Mutating an antibody Fv against a bacterial DUF6285 domain-containing protein

Target sequence: MPNSRPVATDLLAIVQEYLETEISPQVSPVHQFQLKIVSRVLSTVRRELHQLPSANEAEAQRLHSLLRREGTLEDLNAELARAIRAGEFAVDDTALLAHLRASIEDALRINNPKWLAPTA

Starting heavy (HC) and light (LC) chains, each numbered sequentially: VH: EVQLLESGPELVRLGASVKVSCKASGYTLNTGPMYWVKQSHGKSLEWIGYINHYNGKTSYNQKFKGKATLTVDKSSSTAFMHLNSLTSEDSAVYYCARLFFDFIGPGIKFYWGQGTSVTVSS VL: DIVMTQAAPSVPVTPGESVSISCRSSKSLDDDDIPVVLYWFLQRPGQSPQLLIYRVSNRSSGVPDRFSGSGSGTAFTLRISKVEAEDVGVYYCMQRYEQPFTFGGGTKLDVK

All structures and outcomes here are computed predictions, and none has been checked by experiment.

1. Problem: In the starting template, LC Asp33 forms a salt bridge with target Arg40, and its backbone hydrogen-bonds to target Gln16, Ser39 and Ser43. What does LC D33W do? Solution: It is predicted to be tolerated, and the template stays. Tryptophan keeps only the Ser39 bond but lies against target Glu20 and Lys36, perhaps compensating for the lost polar contacts.

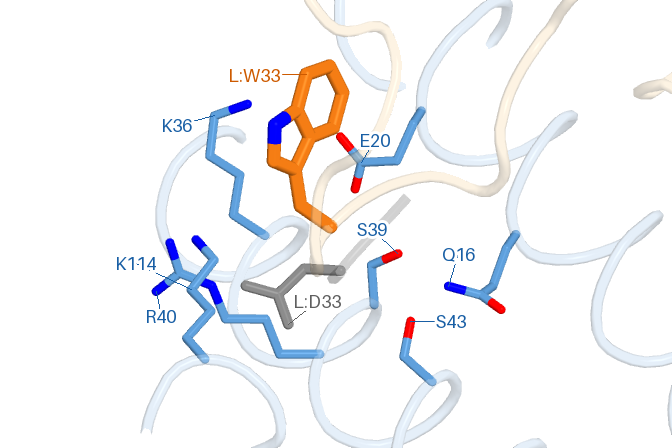
LC D33W (old side chain gray, new orange), with target residues including Glu20, Lys36 and Arg40 in blue. In every panel, a dashed line is a polar contact in that particular model; only those that persist from model to model count as bonds in the text.

2. Problem: LC Arg55 touches target Ala13 and Ile14 and pairs with target Glu17. How does LC R55K fare? Solution: Predicted affinity is about the same, so arginine stays. Lysine loses Ile14 but keeps Ala13 and the salt bridge, suggesting that either positive side chain serves.

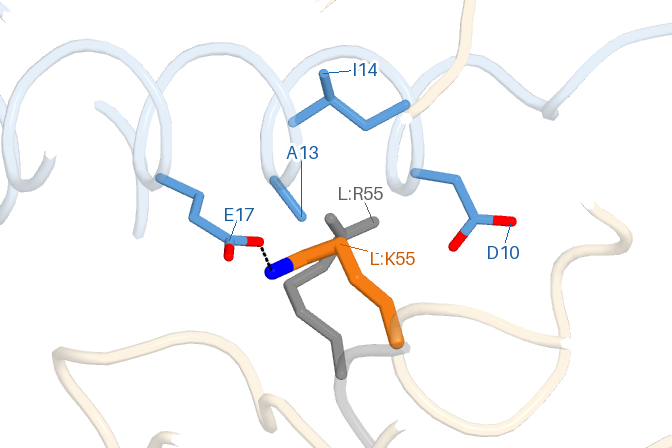
LC R55K with target Ala13, Ile14 and Glu17.

3. Problem: LC Asp32 in CDR-L1 rests on target Pro113, its backbone bonding to target Ser43 and Arg47. What follows from LC D32W? Solution: The calculation has no real preference, and the template stands. Tryptophan also reaches target Lys114 and Ala117, but the preserved backbone bonds may matter more.

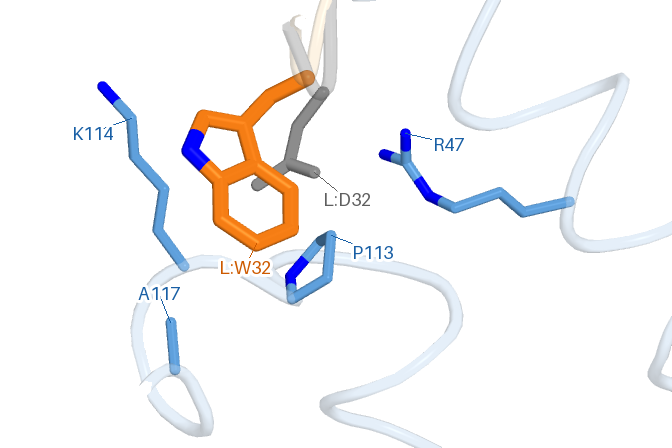
LC D32W with target Arg47, Pro113, Lys114 and Ala117.

4. Problem: LC Ile34 sits against target Glu20. What happens with LC I34R? Solution: Predicted affinity increases, and this design becomes the template. Arginine forms a salt bridge with Glu20 and a backbone hydrogen bond to target Ser43. Giving the carboxylate a charged partner probably outweighs the HC hydrogen bonds lost at target Glu22 and Gln26.

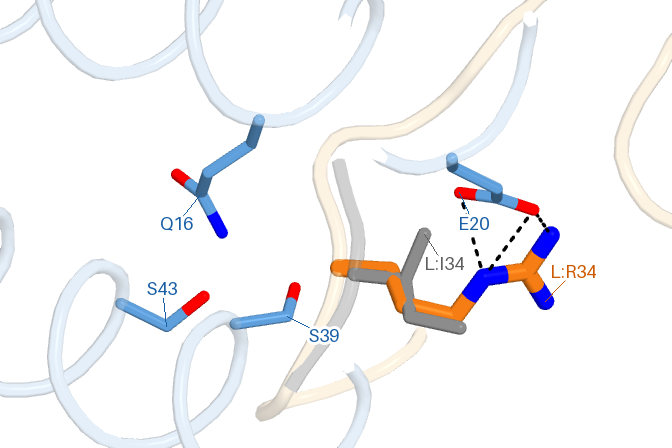
LC I34R with target Glu20 and Ser43.

5. Problem: LC Arg96 in CDR-L3 pairs with target Glu17 and hydrogen-bonds to target Thr21. How does LC R96M compare? Solution: It is predicted to be tolerated but is not adopted. Methionine makes no lasting contact. Glu17 still has LC Arg55 as a countercharge, which may cushion the loss.

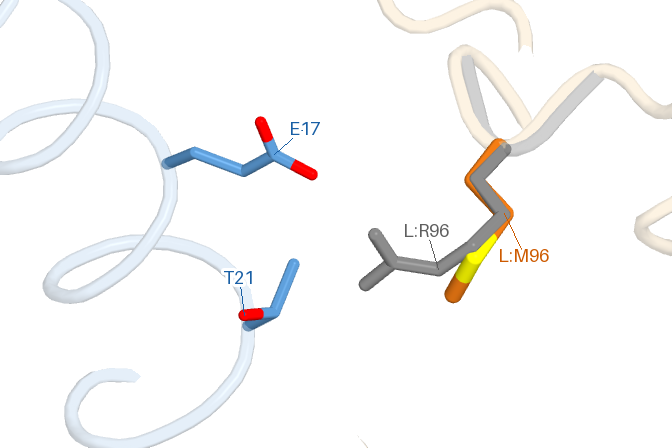
LC R96M with target Glu17 and Thr21.

6. Problem: HC Phe101 contacts target Glu17, Tyr18, Thr21 and Glu22, while HC Asp102 has no steady partner. LC Asp33 meets target Ser39, Arg40 and Ser43, and LC Arg55 pairs with Glu17. What about HC F101V/D102Y with LC D33E/R55P? Solution: The calculation strongly disfavors this design, and the template stays. No reliable binding pose emerges. Losing the Phe101 ring and Arg55 charge is a plausible cause, though neither is isolated.

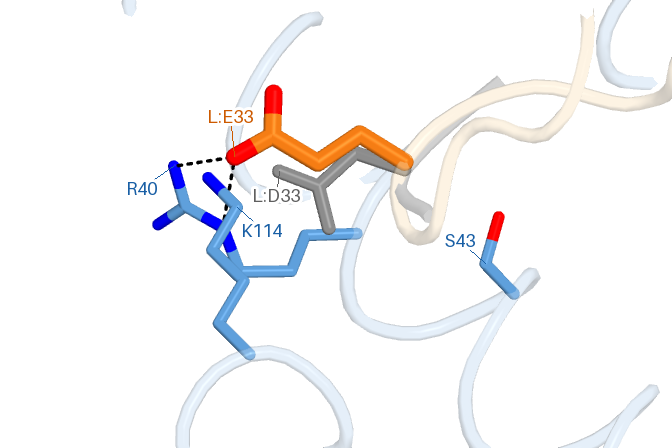
LC D33E with target Arg40, Ser43 and Lys114.

7. Problem: HC Gly32 in CDR-H1 only grazes target Glu22. What does HC G32S change? Solution: Predicted affinity holds level, so glycine stays. A few contacts shift elsewhere, but serine finds no consistent partner, which may explain the indifference.

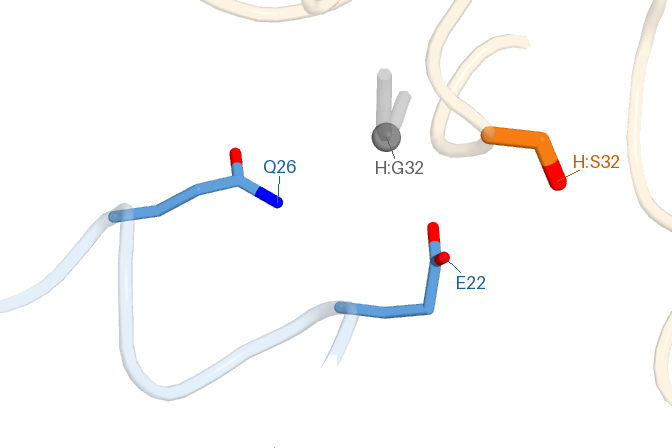
HC G32S with target Glu22 and Gln26.

8. Problem: HC Asn52 touches target Gln26, and HC Gly107 skims target Ile14. LC Asp32 meets target Ser43, Arg47 and Pro113, and LC Val37 lies on target Glu17. How does HC N52L/G107S with LC D32P/V37L fare? Solution: This is a better predicted binder and the new template. HC Leu52 adds target Pro25, while LC Pro32 keeps the backbone bonds and adds target Lys114, which now also pairs with LC Asp31. HC Ser107 and LC Leu37 touch what their predecessors did. Broader packing and a proline-stiffened loop may help, but no mutation can be credited alone.

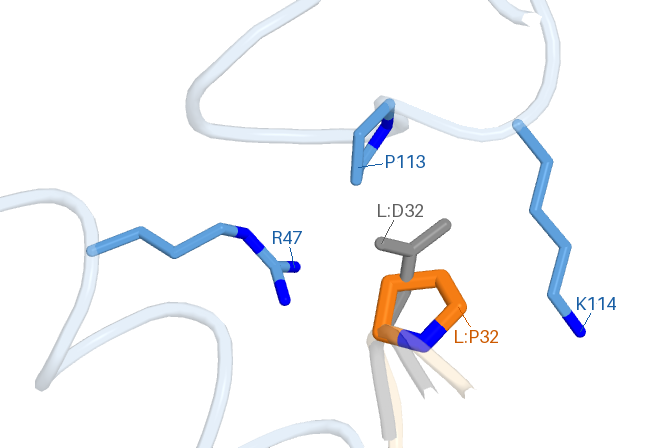
LC D32P with target Arg47, Pro113 and Lys114.

9. Problem: HC Asn30 has no stable contact, and HC Pro33 touches target Glu22. LC Arg34 pairs with target Glu20, and LC Pro35 rests on target Gln16 and Glu17. What comes of HC N30T/P33L with LC R34S/P35L? Solution: The set is predicted to be tolerated, leaving the template unchanged. HC Thr30 remains unengaged, HC Leu33 adds target Pro25, and LC Leu35 adds target Ala13. LC Ser34 hydrogen-bonds to Glu20 and, through its backbone, to target Ser43 and Arg46. These gains may offset salt bridges lost at target Glu20 and Lys114.

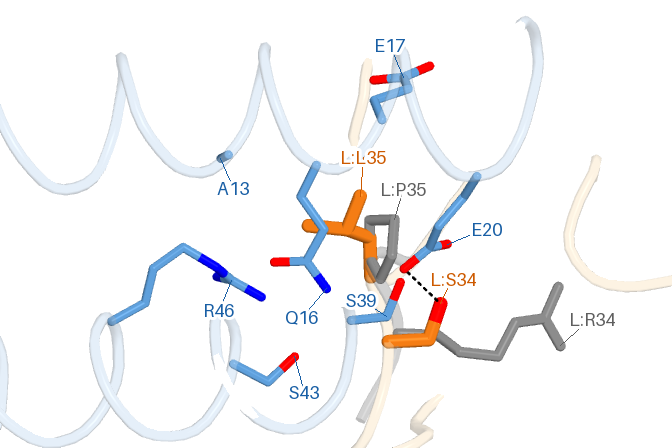
LC R34S/P35L with target Ala13, Gln16, Glu17 and Glu20.

10. Problem: With HC Pro33 still against target Glu22, what does HC P33L do alone? Solution: Predicted affinity hardly moves, and proline stays. Leucine touches the same glutamate, apparently offering nothing extra.

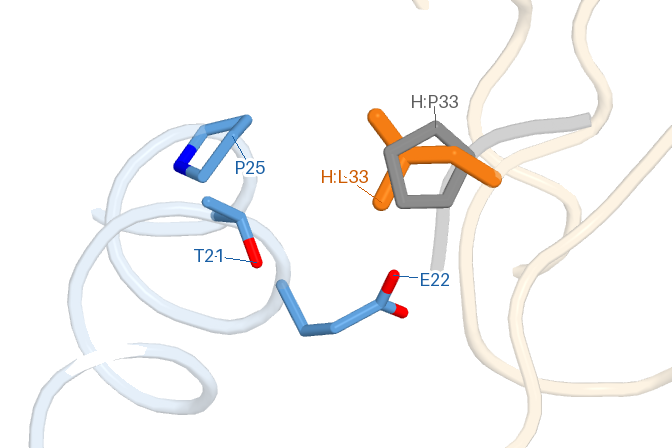
HC P33L with target Thr21, Glu22 and Pro25.

11. Problem: HC Tyr54 brushes target Gln26, and LC Asp33 pairs with target Arg40 and Lys114. LC Leu37 touches target Glu17, with which LC Arg96 forms a salt bridge. What about HC Y54F with LC D33F/L37D/R96H? Solution: The combination is predicted to be severely damaging and is dropped. The binder cannot be placed with confidence, so contacts offer no explanation. Removing salt bridges while putting an acid beside Glu17 could be responsible.

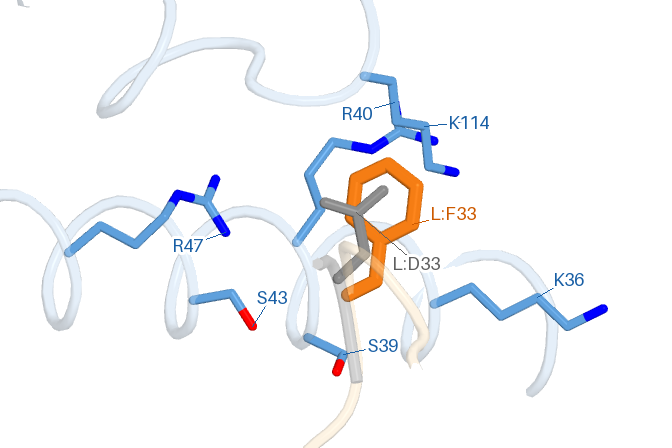
LC D33F laid onto the template's pose, with target Ser39, Arg40 and Lys114.

12. Problem: HC Phe103 covers target Ile14, Val15 and Tyr18, and HC Ser107 grazes Ile14. LC Pro32 rests on target Pro113 and Lys114, while LC Asp33 pairs with target Arg40 and Lys114. How does HC F103L/S107G with LC P32K/D33K compare? Solution: Predicted affinity decreases sharply, so the template stands. HC Leu103 loses Val15, and LC Lys32 loses target Ser43 and Lys114. LC Lys33 replaces the salt bridges with a positive charge near Lys114. Repulsion and reduced packing may both contribute.

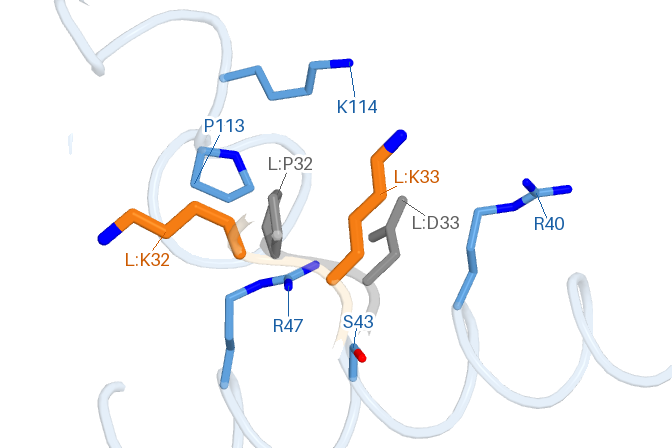
LC P32K/D33K with target Arg40, Arg47 and Lys114.

13. Problem: HC Leu52 in CDR-H2 lies across target Pro25 and Gln26. What does HC L52S do? Solution: It is neither favored nor disfavored by the calculation, and leucine stays. Serine gives up Pro25 but hydrogen-bonds to Gln26, while HC Asn55 and Lys57 gain bonds to the target backbone. Polar contacts seem able to replace packing here.

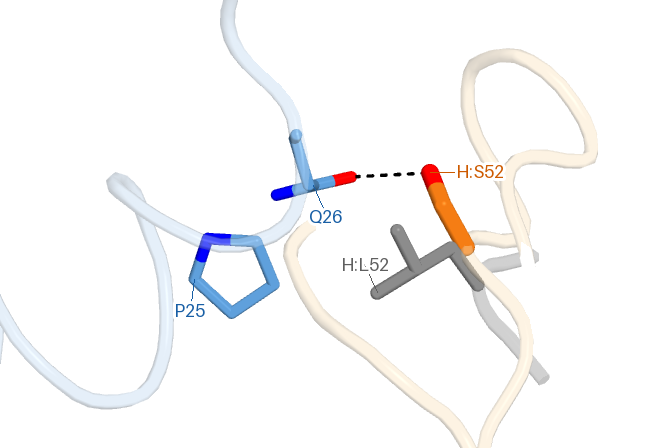
HC L52S with target Pro25 and Gln26.

14. Problem: In CDR-H3, HC Asp102 skims target Ile14, HC Phe103 covers target Ile14, Val15 and Tyr18, and HC Ile108 touches target Ile14 and Glu17. LC Arg55 pairs with Glu17. What follows from HC D102F/F103P/I108V with LC R55Y? Solution: This much poorer predicted binder is set aside. In a shifted pose, HC Phe102 reaches Tyr18, HC Pro103 disengages and HC Val108 keeps only Ile14. LC Tyr55 meets target Asp10 instead of Glu17. Lost packing and charge pairing probably share the blame.

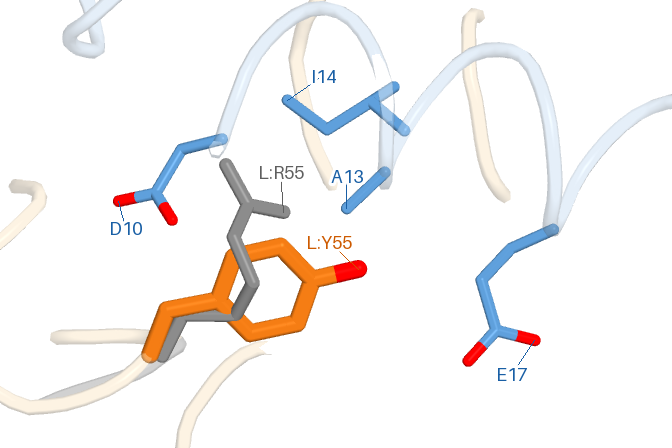
LC R55Y with target Asp10, Ala13 and Glu17, the old binder laid onto the new pose.

15. Problem: HC Ile104 in CDR-H3 makes no persistent target contact. How does HC I104Y fare? Solution: Predicted affinity is essentially unchanged, as is the template. Tyrosine finds no partner either, suggesting that this position contributes little to the interface.

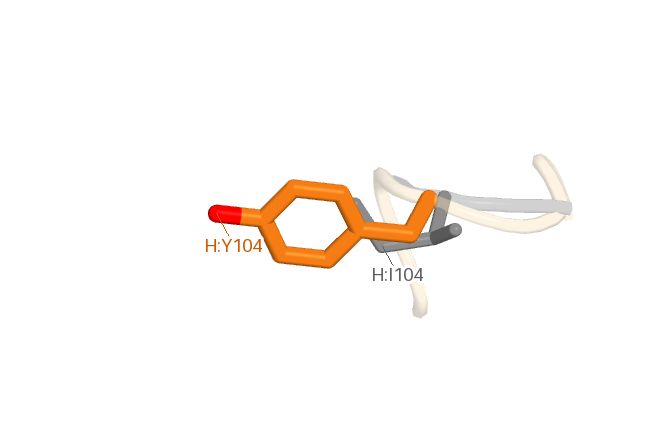
HC I104Y, with no target residue close enough to draw.

16. Problem: HC Gly32 and Asn55 both brush target Gln26, HC Leu52 touches target Pro25 and Gln26, and HC Phe103 covers target Ile14, Val15 and Tyr18. What about HC G32S/L52Y/N55D/F103Y? Solution: Predicted affinity decreases, and the template is retained. HC Ser32 and Tyr52 hydrogen-bond to target Glu22, but HC Asp55 has no steady contact and HC Tyr103 keeps only Ile14. The added hydroxyl may suit this hydrophobic patch poorly, although its effect is not isolated.

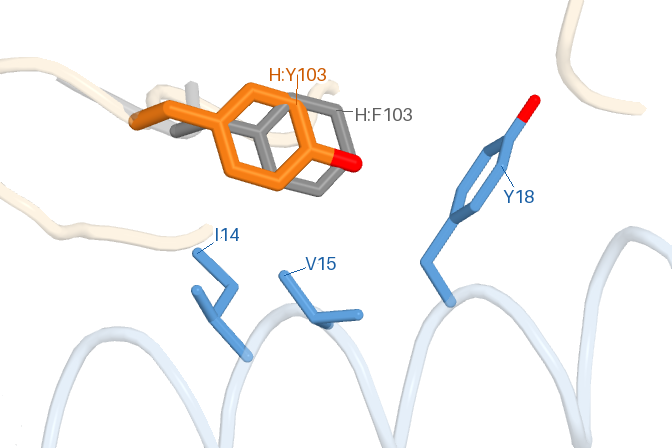
HC F103Y with target Ile14, Val15 and Tyr18.

The best overall is design 8, carrying HC N52L/G107S and LC D32P/I34R/V37L. It is a far better predicted binder than the start, with an interface modelled at moderate confidence.

Final sequence: VH: EVQLLESGPELVRLGASVKVSCKASGYTLNTGPMYWVKQSHGKSLEWIGYILHYNGKTSYNQKFKGKATLTVDKSSSTAFMHLNSLTSEDSAVYYCARLFFDFIGPSIKFYWGQGTSVTVSS VL: DIVMTQAAPSVPVTPGESVSISCRSSKSLDDPDRPVLLYWFLQRPGQSPQLLIYRVSNRSSGVPDRFSGSGSGTAFTLRISKVEAEDVGVYYCMQRYEQPFTFGGGTKLDVK

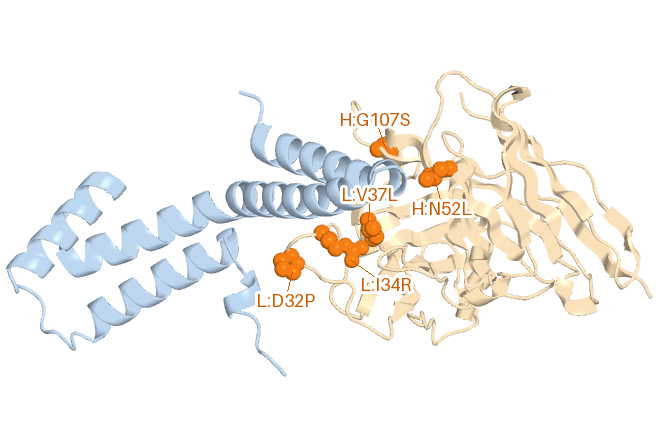
The final complex, with the target pale blue, the binder pale orange and side chains that differ from the start as orange spheres.

Against this target, the predictions favor hydrophobic CDR-H3 side chains, HC Phe101, Phe103 and Ile108, over the helical patch around target Ile14, Val15 and Tyr18. They also favor matched charges: arginine at LC 34 for target Glu20, arginine or lysine at LC 55 for target Glu17, and aspartates at LC 31 and 33 toward target Lys114 and Arg40. Only LC I34R is predicted to be advantageous in isolation.

There is latitude elsewhere. LC 32 keeps its backbone bonds as aspartate, tryptophan or proline, LC 33 tolerates tryptophan, LC 96 tolerates methionine, and HC 52 accepts leucine or serine. The calculation disfavors designs that replace either phenylalanine, remove the charge at LC 55, put lysines at LC 32 and 33, or place an acid at LC 37, though each warning comes from combined mutations.